The target is a Rathayibacter protein containing a regulator of ribonuclease activity B domain. Its binding site sets a helical surface beside a β-strand that can pair with a partner's backbone. The binder is an 83-residue miniprotein. All structures and binding effects described here are predictions from modelled interfaces, not measurements.

Target sequence: MSEQSTAPDTSAVGTPAPGTPVSSAPVSSTPASSRPSALEAQRERAAQQLEVRLRYGDQVCELREVDHFAVFSSRSRARRAGRALVASGFEIAISRLRLRLVLVASHHAAVDEEATTAFLRQVIDAVEREGGRYDGWRAEIVPAH

Starting binder sequence: DDLQIVKLTPEENGKKKSLVLTLPKKATHEDLLEALKRELPKHKLDPDPDGIYFRHEGQYFYVKLDPKKRIKISLENPPKDRQ

Backbone model:
């Protein structure tokens, strides 16, 4: 098999700026400024949503149906992610939208901070393991009365 | 006596009233859209075949009728890339 240089280049440790090699810039790279992961971005959005749910009286510790959305470019990859999620108790539907496949994964969960972090980690990991893109989630507001 | 009543927004410090949707128990998607237009005249409503999105407080609200014609209100982030 031919060796293709698929790895990021020689700057795997330092940084970042491709272009002429190391442009001689004496840049001290710190990993602390890397972009947030999908999980981290989603946790930030979920924290903002939680503040809104609480103002609207959502009983966030109550179980409700939660739908997750992910996008794949291949049906076989979507099906593999779906099978992993079915094994974890999700219901799965896959439908086509233009050139992409949308996987919907549904389960029952609370939407407090701990529960949300847990299901985001679980679903994002399953989706990304198969090369998909996590595209958010939806859950109803559950009022107290 | 064939109506359902749903509150959609929180009470605030007297500055805004709660949104109250009143619909027939056998309401259609079109009835829901018209009710939302009446109660949210300044919001941009974005209907799809199953429900209606609108932005409020940095979130997408999604309001729909379930198969038993009951109003369900959900929050979603982000909905745009699937359309």
């Amino acid at each position: 098999m031919s060796e293709q240089s698929t790895a990021p280049d020689t700057s795997a440790v330092g940084t970042p700026a491709p272009g002429t090699p190391v442009s001689s810039a004496p840049v001290s790279s710190t990993p602390a400024s890397s972009r947030p992961s999908a999980l981290e971005a989603q946790r930030e959005r979920a924290a903002q949503q939680l503040e809104v749910r609480l103002r609207y009286g959502d009983q966030v510790c109550e179980l409700r149906e939660v739908d997750h959305f992910a996008v794949f470019s291949s049906r076989s990859r979507a099906r593999r992610a779906g099978r992993a999620l079915v094994a974890s108790g999700f219901e799965i539907a896959i439908s086509r939208l233009r050139l992409r496949l949308v996987l919907v994964a549904s389960h029952h969960a609370a939407v407090d901070e701990e529960a949300t972090t847990a299901f985001l980690r679980q679903v994002i990991d399953a989706v990304e393991r198969e090369g998909g893109r996590y595209d958010g989630w939806r859950a109803e507001i559950v009022p107290a009365h | 006596d064939d109506l359902q009543i749903v509150k959609l927004t929180p009470e605030e410090n007297g500055k805004k009233k709660s949104l109250v949707l009143t619909l027939p128990k056998k309401a259609t998607h079109e009835d829901l859209l018209e009710a939302l237009k009446r109660e949210l005249p300044k919001h941009k409503l974005d209907p799809d075949p199953d429900g209606i999105y609108f932005r409020h407080e940095g979130q997408y609200f999604y309001v729909k009728l379930d198969p038993k014609k009951r109003i369900k209100i959900s929050l979603e982030n982000p909905p745009k890339d699937r359309q």

At the outset, binder residues 73 to 77 run along target residues Trp137 to Ile141, joined by backbone hydrogen bonds. Other binder side chains meet the target's helical surface at Gln49, Val52, Arg53, Arg55 and Tyr56. Every mutation is in the binder, and each variant is built on and compared with the incumbent, the best design so far.

The first variant combines K17I and F61Y. Loop residue Lys17 has no steady target contact, while strand residue Phe61 rests against target Tyr56. The substitutions are predicted to enhance affinity, and both are carried forward. Tyr61 keeps the packing and adds a hydrogen bond to Tyr56, which the Ile17 backbone also engages. These bonds plausibly outweigh the loss of those made by binder His56 and Glu57, though neither mutation can be credited alone.

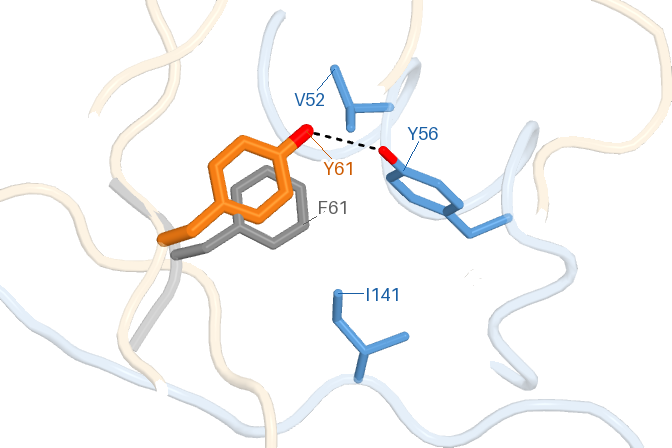
F61Y near target Val52, Tyr56 and Ile141, with the old side chain gray, the new one orange and target residues blue. Here and below, any dashes link polar atoms that lie close in one sampled model; the text goes by what most predictions agree on, which may be fewer bonds.

E12L alters a loop residue with no consistent partner, and N77D a strand residue that touches target Arg45, hydrogen-bonds to Gln49 and pairs with the Trp137 backbone. Together they are a large predicted loss for binding. Leu12 finds no partner either. Asp77 forms a salt bridge with Arg45, but the Gln49 and Trp137 bonds vanish and the binder shifts. Aspartate lacks the amide's hydrogen-bond donor, which may matter more than the added charge pair.

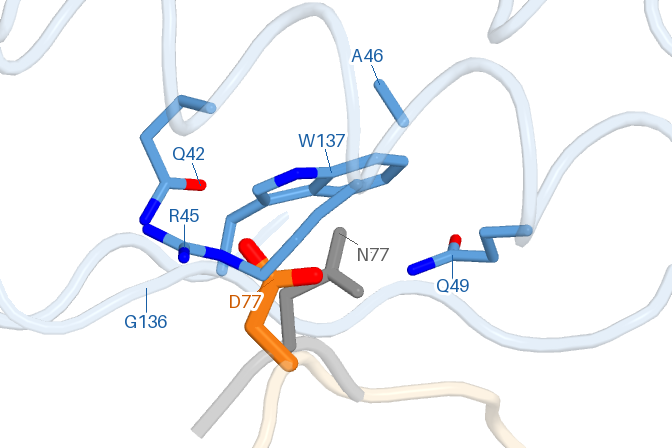
N77D among target Arg45, Gln49 and Trp137.

I17L and P79L change two loop residues: Ile17, whose backbone bonds to target Tyr56, and Pro79, which lies against target Asp135. In the model, the pair appears severely detrimental to binding. No reliable placement of the binder emerges. Losing proline's rigidity may loosen the loop, but there are no new contacts to test that idea.

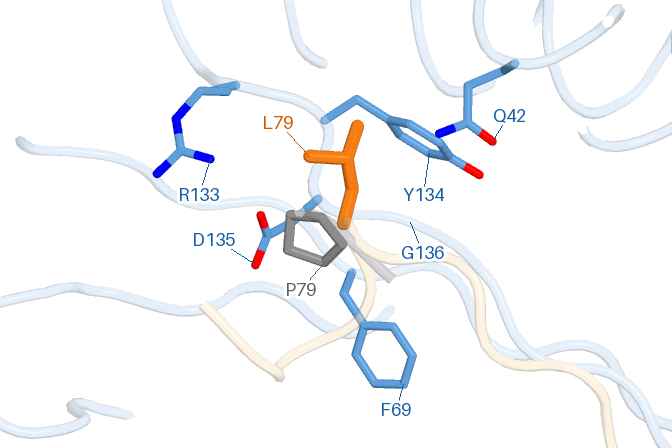
P79L near target Phe69 and Asp135, with the variant laid onto the incumbent's pose.

K80S and D81S shorten two charged loop residues, neither in steady contact with the target. For this variant, the predicted strength of binding grows, and it becomes the incumbent. Ser80 hydrogen-bonds to target Arg133 and Asp135, while Ser81 stays unengaged. Elsewhere, binder Lys64 gains a salt bridge to target Glu65. A short hydroxyl side chain, able to donate and accept hydrogen bonds, seems suited to this patch of mixed charge.

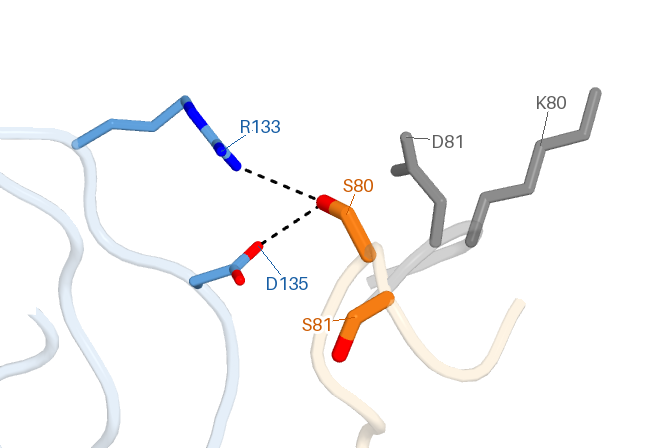
K80S and D81S near target Arg133 and Asp135, with the old binder laid onto the new pose.

E12R and E76R reverse two charges. In the incumbent, Glu12 forms a salt bridge with target Arg55, and strand residue Glu76 forms one with target Arg138. The variant should bind the target far less tightly than the incumbent. Neither new arginine holds a contact, the binder moves, and Tyr61 loses its bond to target Tyr56. Repulsion from the target's arginines is a likely cause.

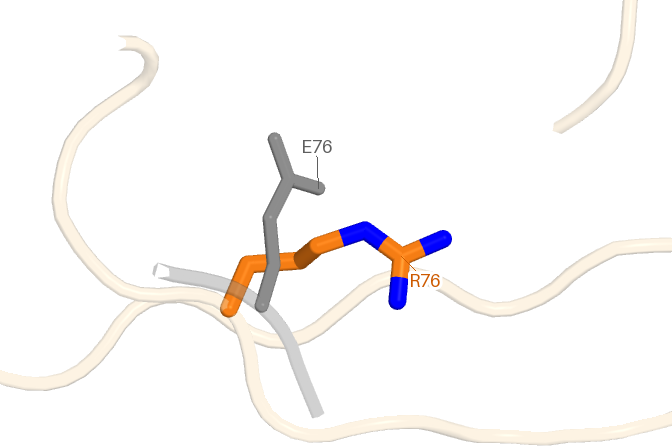
E76R, with the old binder laid onto the new pose and no target residue close enough to be drawn.

V6A trims a strand residue that makes no lasting target contact, and E76A removes the carboxylate paired with target Arg138. The substitutions are expected to enhance affinity, and both enter the incumbent. Ala6 remains out of contact, and Ala76 still lies against Arg138. Nearby, binder Ser74 leaves Arg138 to touch target Ala139 and bond to the Glu140 backbone. The salt bridge thus looks dispensable, perhaps because a small residue lets the strands settle together.

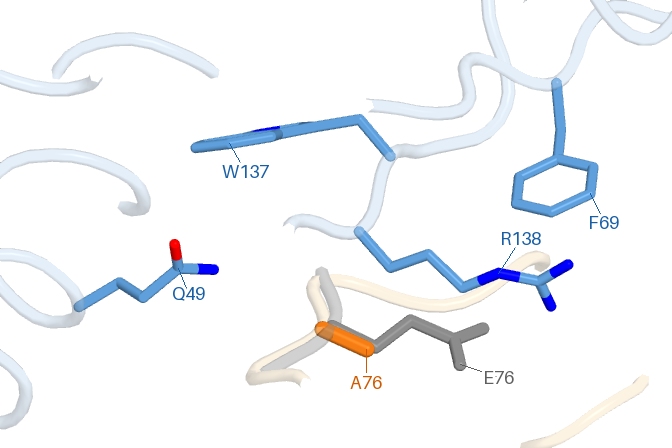
E76A near target Trp137 and Arg138.

L8F and Y62F place phenylalanine at two strand positions, where Leu8 touches target Tyr56 and Tyr62 leans on target Arg138. The combination is a computed loss for binding. Phe8 reaches target Ile141 as well as Tyr56, and Phe62 stays on Arg138. However, binder Pro10 leaves Tyr56, and Glu11 rearranges its contacts with target Arg55. The bulkier residue at position 8 may disturb the adjoining loop, although the missing hydroxyl at 62 could also contribute.

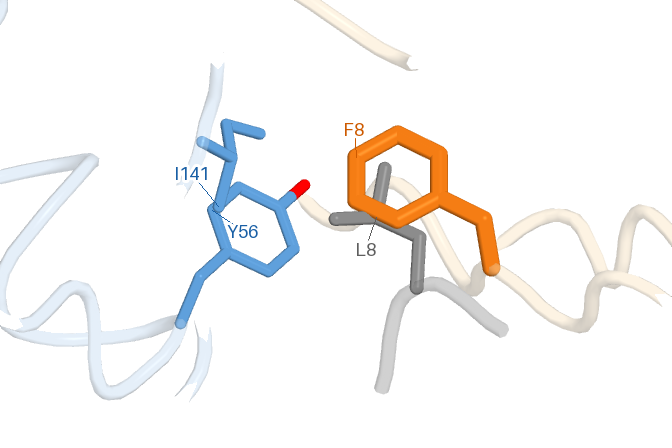
L8F beside target Tyr56 and Ile141.

P10I replaces the loop proline that sits on target Tyr56, and Y62D the ring lying against target Arg138. The pair appears strongly detrimental to predicted binding. Asp62 gains a salt bridge to Arg138, but Ile10 only grazes Tyr56, and binder Leu8 loses contact with it. Binder Glu12 also loses its salt bridge to target Arg55. New charge pairs apparently cannot make up for a disrupted grip on the helix.

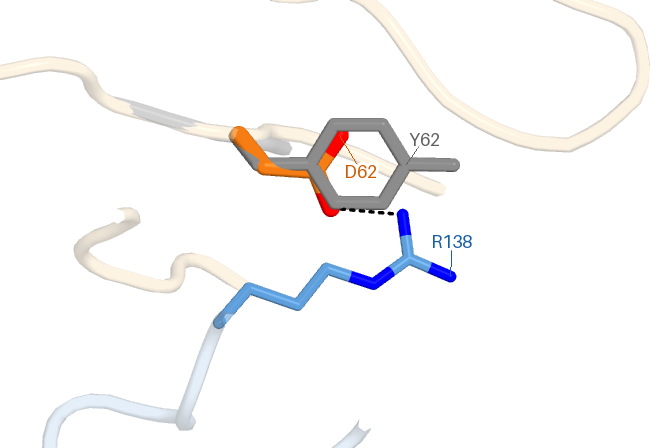
Y62D beside target Arg138.

Y61R and N77L act on separate strands. Tyr61 stacks against and hydrogen-bonds to target Tyr56, while Asn77 bonds to target Gln49 and the Trp137 backbone. For this variant, the modelled strength of binding shrinks sharply. No dependable complex is predicted. Replacing a packing ring and a polar amide at once probably undermines both parts of the interface.

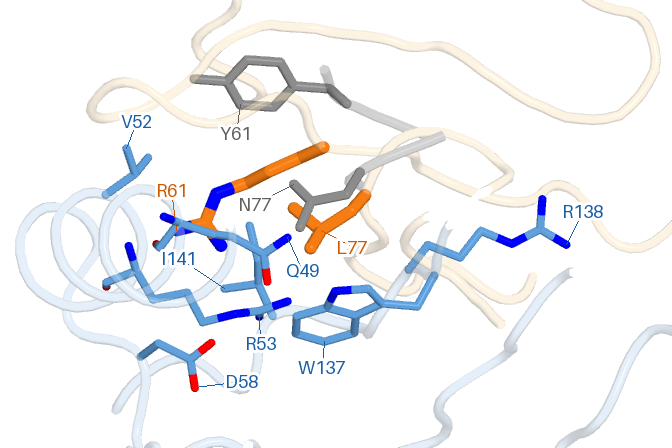
N77L and Y61R near target Gln49, Val52 and Trp137, with the variant laid onto the incumbent's pose.

L8P puts proline in place of the leucine touching target Tyr56, while P79L removes the proline that now rests on target Phe69. The variant should bind less tightly than the incumbent. Leu79 contacts target Phe69, Asp135 and Gly136, but Pro8 contacts nothing steadily, and binder Pro10 and Glu11 lose their holds on target Tyr56 and Arg55. Proline lacks a backbone NH and may distort the first strand. Since leucine can fit at 79 here, its own effect remains uncertain.

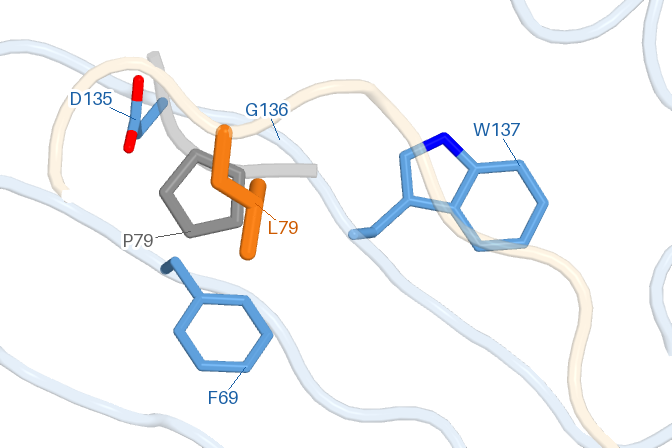
P79L near target Phe69, Asp135 and Gly136.

I73H and L75D change the pairing strand. Ile73 bonds through its backbone to target Ile141. Leu75 does likewise with target Ala139, and its side chain nestles among Gln49, Val52, Arg53 and Ile141. The substitutions are predicted to reduce affinity greatly. The model cannot settle on a bound arrangement, plausibly because burying aspartate among these side chains would strip water from its charge.

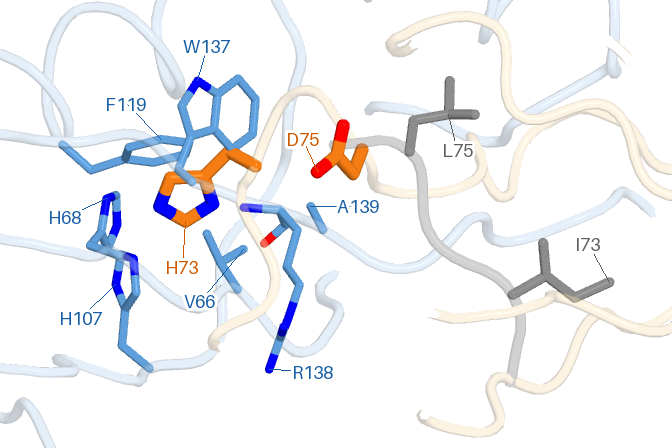
L75D and I73H near target Trp137, Arg138 and Ala139, with the variant laid onto the incumbent's pose.

T9W enlarges a loop residue that only brushes target Tyr56, and accompanies L75D, which replaces the leucine between the target's helix and strand. This is a heavy predicted loss for binding, again with no credible pose. The same result with different companion mutations points toward Asp75, without isolating it.

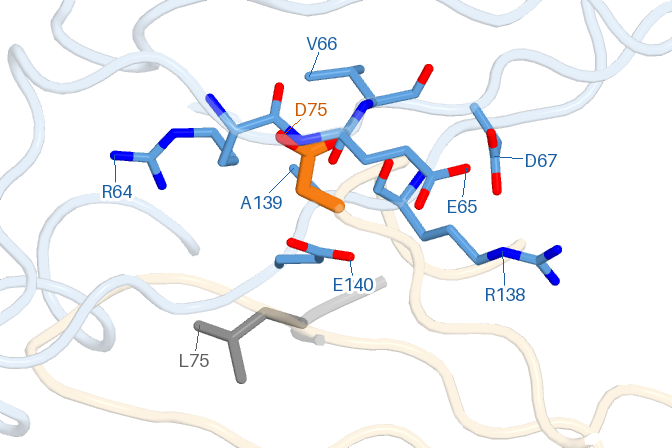
L75D near target Arg138, Ala139 and Glu140, with the variant laid onto the incumbent's pose.

P10G removes the ring that meets target Tyr56, and A76Q lengthens the residue against target Arg138. The pair appears detrimental to binding in the prediction. Gln76 extends its contacts to target Phe69 and Trp137, but Gly10 scarcely reaches the helix, and binder Glu11 and Lys16 give up contacts there. As with isoleucine at position 10, the loop's hold loosens, suggesting that proline supplies both shape and packing.

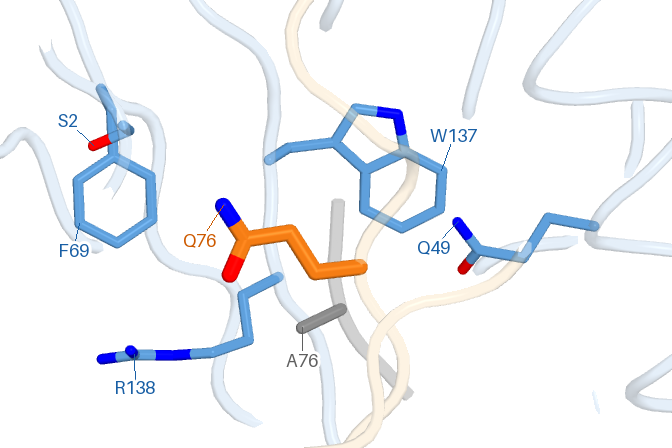
A76Q near target Phe69, Trp137 and Arg138.

Y53F deletes the hydroxyl of a strand tyrosine that hydrogen-bonds to target Arg138, while L75P replaces the leucine contacting both target helix and strand. For this variant, the expected strength of binding shrinks drastically. No trustworthy pose remains. Proline cannot donate a backbone hydrogen bond or match leucine's reach, so it probably compromises both strand pairing and packing. The hydroxyl's share is unknown.

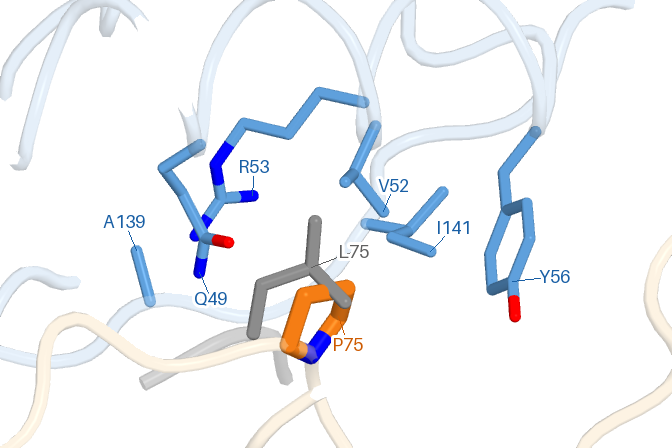
L75P among target Val52, Arg53, Ala139 and Ile141.

A76I and N77L make adjacent strand residues larger or less polar. Ala76 touches target Arg138, and Asn77 bonds to target Gln49 and Trp137. The variant should bind much less tightly than the incumbent. Ile76 stays on Arg138, and Leu77 keeps the Trp137 backbone bond while touching target Arg45, Ala46 and Gln49. Yet the Gln49 hydrogen bond is gone, the binder shifts, and its Pro79 and Ser80 lose contacts. The amide may position the strand in a way that nonpolar bulk cannot.

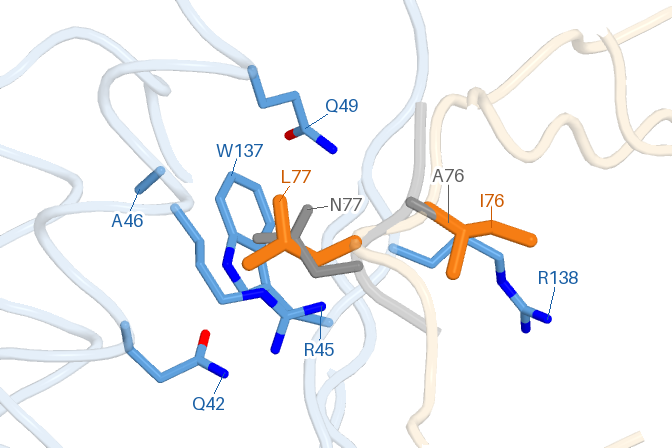
N77L and A76I near target Arg45, Gln49, Trp137 and Arg138.

Q59M changes a strand residue resting on target Val52, and S80K restores lysine where serine hydrogen-bonds to target Asp135. The substitutions reduce computed affinity. Met59 touches target Gln49 instead, and Lys80 retains only the backbone bond to Asp135. This agrees with the earlier inference that serine suits position 80, though methionine may share responsibility.

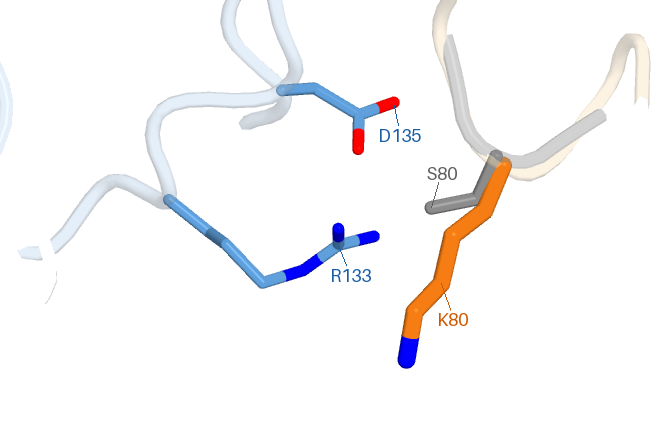
S80K near target Arg133 and Asp135.

The best design overall carries V6A, K17I, F61Y, E76A, K80S and D81S. It has a confidently modelled interface and is predicted to bind far better than the starting design.

Final binder sequence: DDLQIAKLTPEENGKKISLVLTLPKKATHEDLLEALKRELPKHKLDPDPDGIYFRHEGQYYYVKLDPKKRIKISLANPPSSRQ

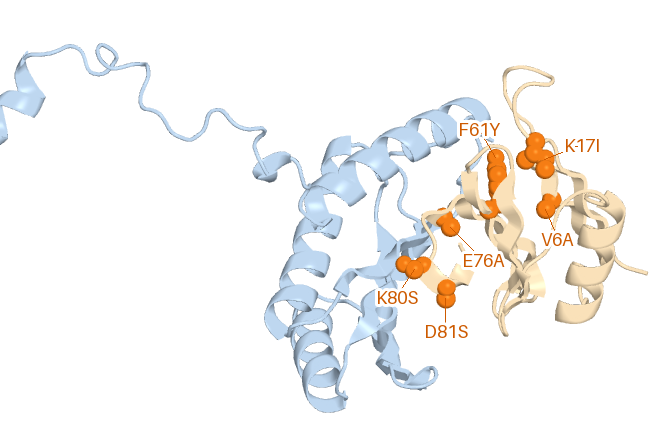
The final complex, with the target pale blue, the binder pale orange and side chains that differ from the start as orange spheres.

Because mutations came in pairs, preferences at single positions are inferences. The predictions favor a binder whose residues 73 to 77 pair with the target strand from Trp137 to Ile141. That segment is best served by hydrophobic leucine at 75, small alanine at 76, and asparagine at 77 to hydrogen-bond with target Gln49. Beyond it, the favored loop has Pro79 on target Phe69 and a short hydroxyl at 80 for target Asp135.

On the helix, the predictions favor surrounding target Tyr56 with binder Leu8, Pro10, Tyr61 and the backbone of residue 17, while Glu12 pairs with target Arg55. Binder Tyr53 and Tyr62 attend target Arg138. They disfavor charge or proline at 75, loss of the amide at 77 or the proline at 10, and positive charges facing the target's arginines. Extra salt bridges or bulk bring no predicted benefit when they come at the cost of strand pairing or the hold on the helix.